The target is the acyl carrier protein of Mycobacteriaceae.

Target sequence: MDETQSNSNLPEGTQPAGAPAPRPDLTVAEMREWLRKAVATATSQSPDAIDETTPLIELGLSSRDAVAMASDIEDLTGVTLTATVLFRHPTIESLATVIIEGEPEPPSTDDEDWSRTAT

Starting binder sequence: SPAVEAQRAEVKALLRKHRDEHKAMGLMDKKLDKMYDNMDREISAAKSVAQLKEIGMGITMFFQLMVYDANN

In silico complex, binder last:
Amino acid sequence: MDETQSNSNLPEGTQPAGAPAPRPDLTVAEMREWLRKAVATATSQSPDAIDETTPLIELGLSSRDAVAMASDIEDLTGVTLTATVLFRHPTIESLATVIIEGEPEPPSTDDEDWSRTAT
Amino acid sequence: SPAVEAQRAEVKALLRKHRDEHKAMGLMDKKLDKMYDNMDREISAAKSVAQLKEIGMGITMFFQLMVYDANN
């Protein structure tokens, strides 16, 4: 016999702080172009010379320029970049993808789209 | 877990040591300070020893590159 009248049988409630803000509407392609231009400027190269599959450190990007770029990306996109993210995703191609699409997370039980199927 | 919390404390101490060294070298600015704040939040949010060790490796490599740039 169930029982108690608690908040489990009543939708609660309550105070959502509002819907979470979505990420900016940048695409991966737009983020790759932004990164290519930023690296070209920081390294005094033509954007056409920047290989998006070469690690940023091999393109000549200094640590100071990487810090400035991470700050600019956070201001532009709201995505927090740390040294870990930059070392894990060291190329323009991989970094742009993770900025826009996010780091993958291992699922703990099931997929996250059960609310979509409910509609 | 005690092992996760011990590793977290070690990585936080490492970050603090490097942050203090950067300040002593006169190299801290707003963007670097924000990067250190972001790394501190990353340490606080980590859930496993493996995550914390990876963060510590990134912090160490970052600091070594910053010291190299300052000396060259």

All structures and effects described here came from computational prediction rather than measurement, and real binding may differ.

The binder mutations E54T/D69N were predicted to be strongly detrimental to binding relative to the starting design. E54 had formed a salt bridge with target R88, whereas T54 only rested against T84 and R88. D69 had hydrogen-bonded to target S63, including its backbone, whereas N69 merely lay against S62. The binder shifted, and its K34 lost a salt bridge to target E74. Removing either carboxylate could have been responsible, and the starting design remained the parent.

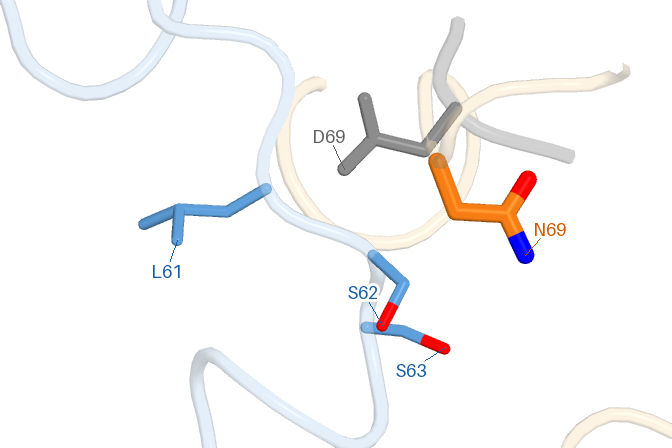
D69N near target L61, S62 and S63, with the old binder laid onto the new pose, the old side chain in gray, the new one in orange and target residues in blue. The close-ups each come from a single predicted structure, whose polar contacts are dashed; the text follows the consensus of the predictions, so the two can differ.

When the binder acquired N38D/M66Y, the complex was expected to be more stable. On the second helix, D38 kept its contact with target T80 but traded a hydrogen bond to E74 for the proximity of two negative charges. On the third helix, M66 had touched only target S63, while Y66 also reached R64 and made a backbone hydrogen bond with S63. The tyrosine's wider contact seemed the likelier benefit, although neither mutation was tested alone. This variant became the parent.

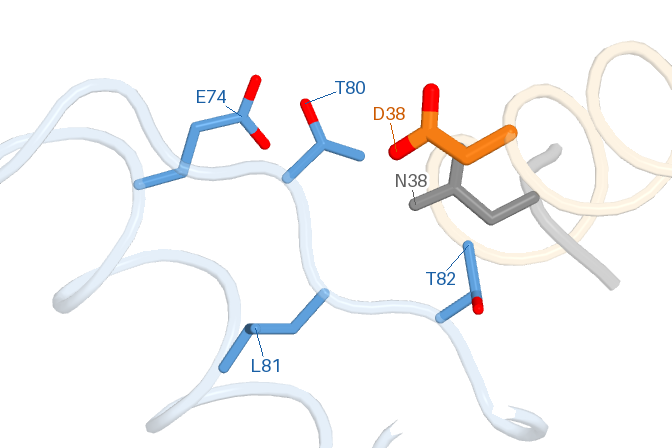
N38D near target E74, T80, L81 and T82.

The L27E/D38T variant showed much poorer predicted binding than its new parent. Loop residue 27 only grazed target R64, before and after. T38 removed the like-charge pairing with target E74 but scarcely reached T80 and T82, and binder K31, M39 and E54 each lost a packing contact. Relieving an apparent repulsion was not enough to make this pair useful.

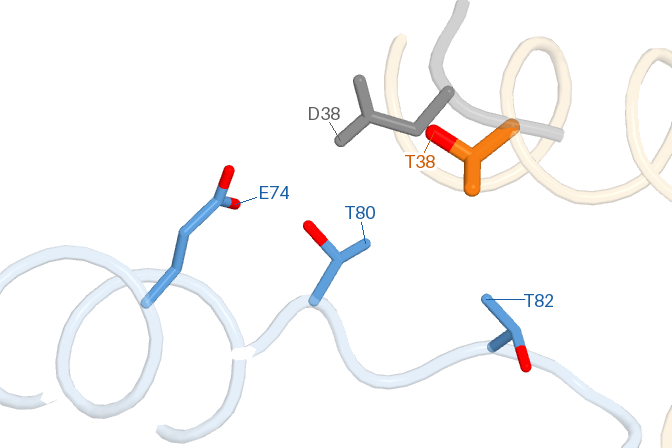
D38T near target E74, T80 and T82.

Once E54L was in the sequence, predicted affinity was far lower. Leucine could not replace the glutamate's salt bridge with target R88, and no reliable binding arrangement emerged. As a single mutation, it suggested that this third-helix position needed its negative charge.

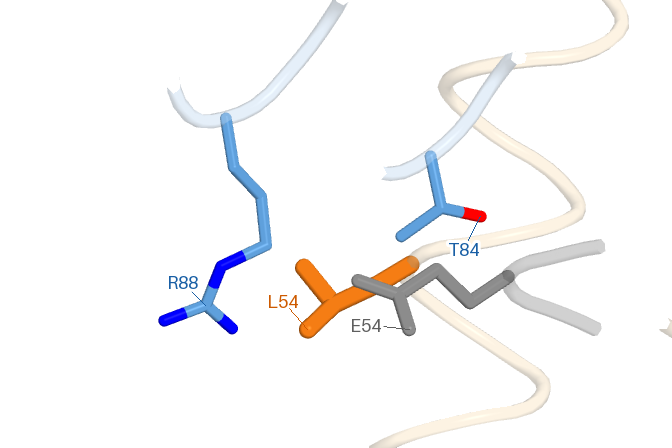
E54L near target T84 and R88.

The Y66N variant's modelled binding fell far short of the parent's. The small amide still touched and hydrogen-bonded to target S63, but it no longer reached R64. The binder shifted, and its E42 lost a hydrogen bond to target T82 while gaining others to the nearby backbone. A polar contact apparently could not substitute for the ring's broad surface.

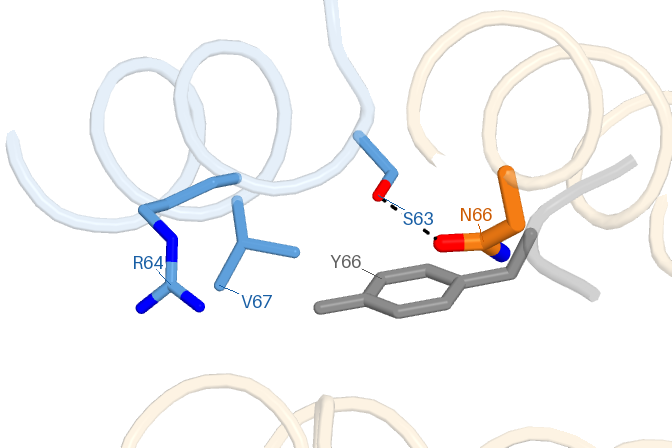
Y66N near target S63, R64 and V67.

K31I was likely, relative to the parent, to be detrimental to binding. The lysine on the second helix had lain against target A68 and S71. Isoleucine kept S71 and exchanged A68 for V67, while binder E54 lost its packing against target R88. A branched hydrophobic group may have fitted this helical surface less well than the long, flexible lysine.

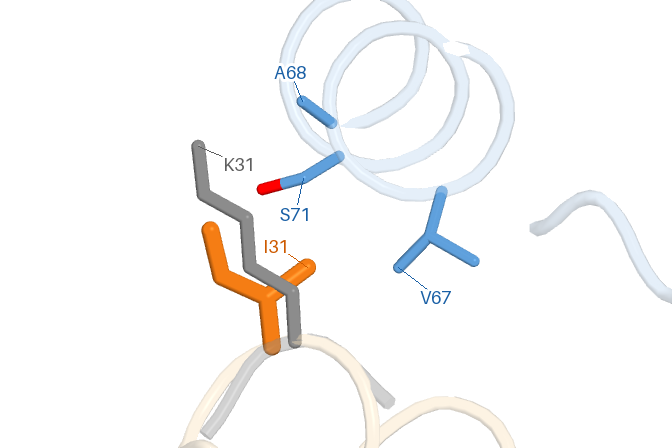
K31I near target V67, A68 and S71.

With E42Y/E54K in the binder, the complex was predicted to be much less stable. E42 had packed against and hydrogen-bonded to target T82 and T84, and E54 had paired with R88. The variant put a bulky ring at the first site and a positive charge at the second, both plausibly disruptive. It gave no dependable pose from which to read new contacts.

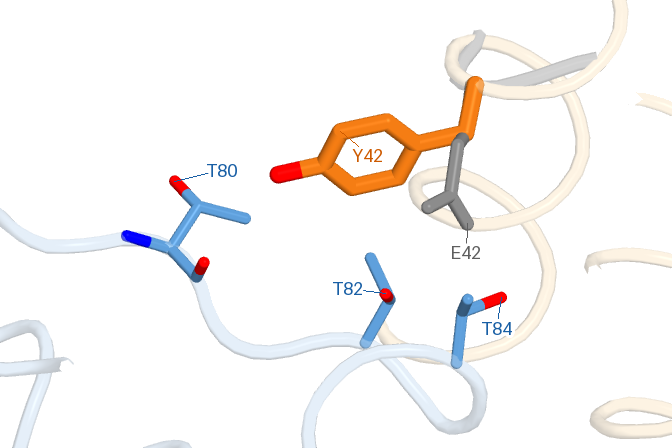
E42Y near target T80, T82 and T84, with the variant laid onto the earlier design's pose.

The S48Y variant showed poorer computed binding. Neither serine nor tyrosine at this binder loop position made a lasting contact with the target, so the contacts did not explain the decline.

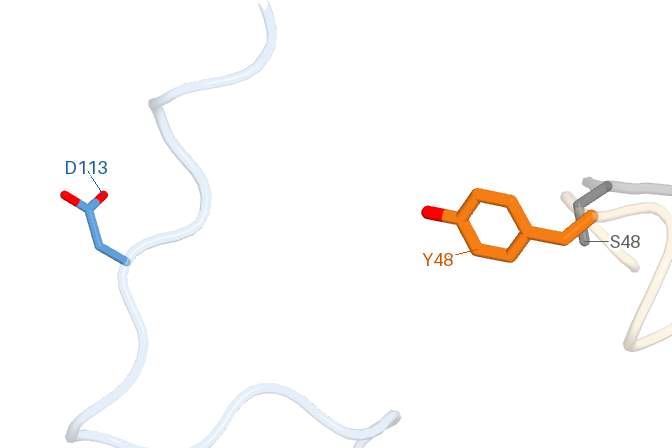
S48Y shown with target D113.

After L32W/E54Y was introduced, affinity was expected to be much lower. L32 had only brushed target V67, and the larger W32 packed against both S63 and V67. Y54, however, gave up the salt bridge with target R88 and hardly touched T84, and the binder moved. The result was consistent with a need for E54, but it left the tryptophan's own effect unresolved.

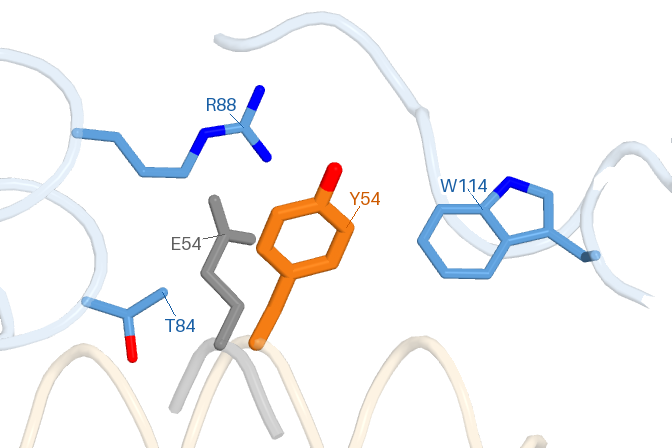
E54Y near target T84, R88 and W114.

In predicted binding, the D38E variant underperformed the parent by a wide margin. The longer side chain still packed against target T80, and its charge was no longer close to E74. Elsewhere, binder K31 lost target A68 while M61 gained L86. These changes did not readily explain so large a drop, though they showed that keeping the charge at position 38 was not sufficient.

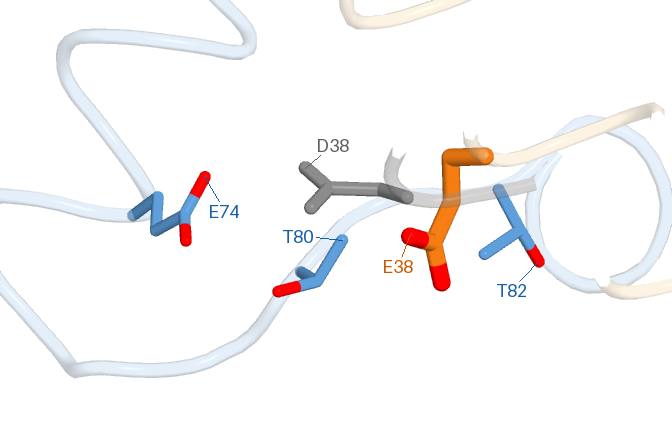
D38E near target E74, T80 and T82.

M35Y was predicted to be highly detrimental to binding. On the second helix, methionine had packed against target V67 and T82. Tyrosine kept both and added packing and a backbone hydrogen bond at A83, but binder F62 lost A83 and Y66 lost its packing on S63. The rigid ring probably gained its contacts by crowding out those of its neighbors.

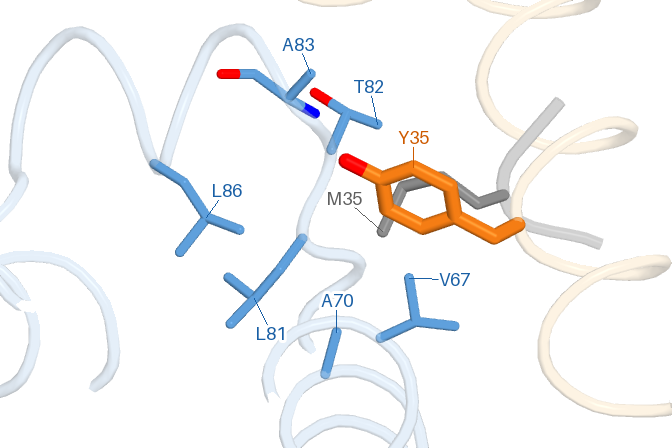
M35Y near target V67, A70, L81, T82, A83 and L86.

When the binder took on L32M/I55K, the modelled complex was far less stable and had no well-defined pose. L32 had been marginal to the interface, whereas I55 had packed against target T84. Replacing that hydrophobic side chain with a charged one may have spoiled the contact or the binder's own packing, but the two mutations could not be separated.

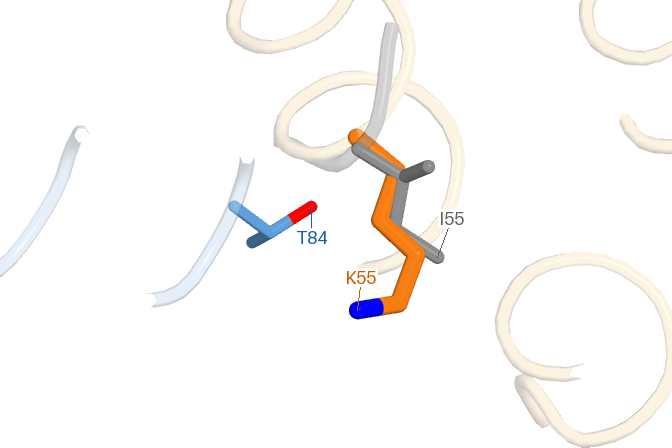
I55K near target T84, with the variant laid onto the earlier design's pose.

The K34M/Y66F variant showed much weaker predicted binding. Methionine removed the charge through which K34 had paired with target E74, and phenylalanine removed the hydroxyl from the ring beside target S63 and R64. With no trustworthy pose, it was unclear which loss mattered more.

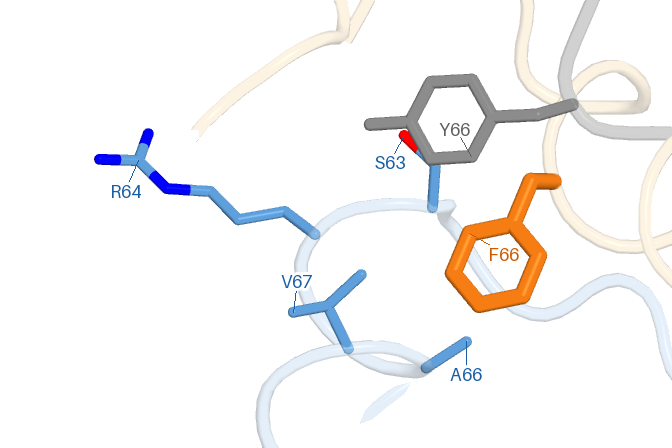
Y66F near target S63, R64, A66 and V67.

Once the binder carried E42S, computed affinity was sharply lower. Glutamate had reached from the second helix to hydrogen-bond with target T82 and T84, whereas serine made no persistent target contact. Serine can form hydrogen bonds too, but it was presumably too short to do so here.

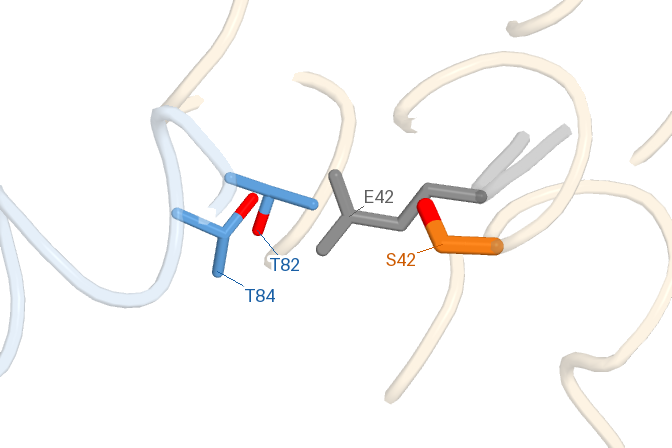
E42S near target T82 and T84.

The K31D variant was expected to bind less well than the parent. Aspartate kept target A68 but lost S71, and binder M57 and D69 lost packing on target F87 and S62, respectively. Together with K31I, this suggested that lysine's reach, and perhaps its positive charge on an acidic target, suited the position.

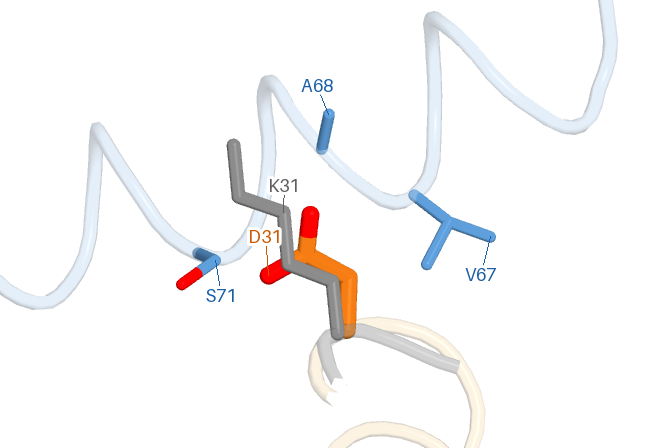
K31D near target V67, A68 and S71.

G58L was likely, relative to the parent, to be strongly beneficial for binding. Glycine on the third helix had made only faint contact with target A83 and F87, whereas leucine packed against T84 and F87. The binder shifted and its E42 gained a salt bridge to target R88, although M39 lost A83 and M57 lost F87. Leucine probably filled an empty space beside the aromatic ring, and it also favors a helix more than glycine does. This mutation was kept.

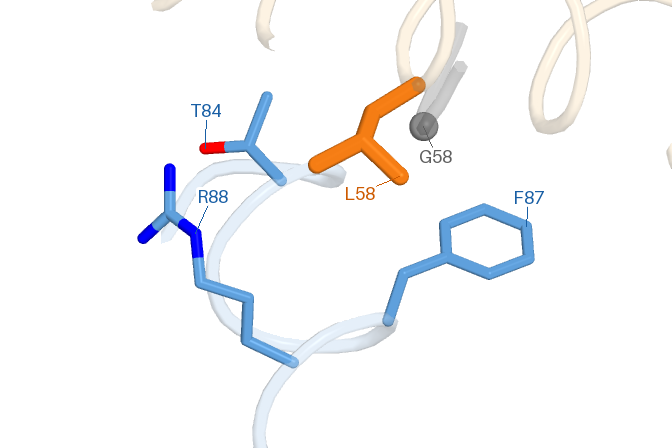
G58L near target T84, F87 and R88.

The best design overall combined N38D/G58L/M66Y. It had a confidently modelled interface and was predicted to bind far better than the starting design.

Final binder sequence: SPAVEAQRAEVKALLRKHRDEHKAMGLMDKKLDKMYDDMDREISAAKSVAQLKEIGMLITMFFQLYVYDANN

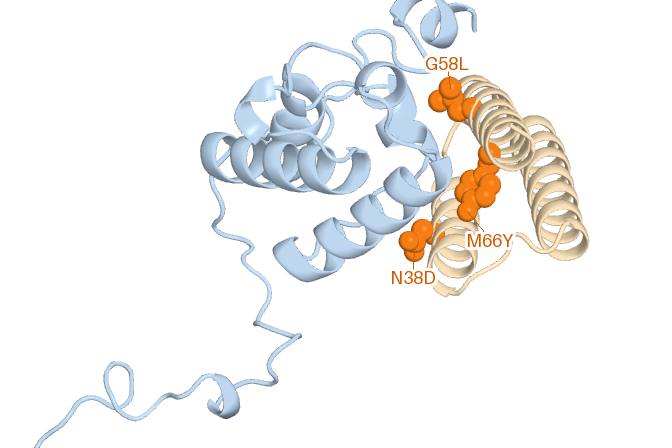
The whole final complex, with the target in pale blue, the binder in pale orange and the side chains that differ from the start as orange spheres.

For this target, the predictions favored a hydrophobic center bordered by polar contacts. Binder L58, M61 and F62 covered target F87, flexible M35 met V67 and T82, and L65 met I57. Large, aromatic Y66 spanned target S63, R64 and V67. Around them, the long acidic side chains of binder E42 and E54 paired with target R88, and E42 also hydrogen-bonded to T82 and T84. Lysine was preferred at binder position 31 and aspartate over glutamate at 38. Binder K34 paired with target E74 and D69 hydrogen-bonded to S63, though neither was mutated alone, and D29 formed an untested salt bridge with R64.

The predictions disfavored removing the carboxylates at 42 and 54, shrinking Y66 to a small polar residue, and forcing a ring into position 35. Added bulk paid off most clearly at 58, where glycine had left room beside a hydrophobic target residue.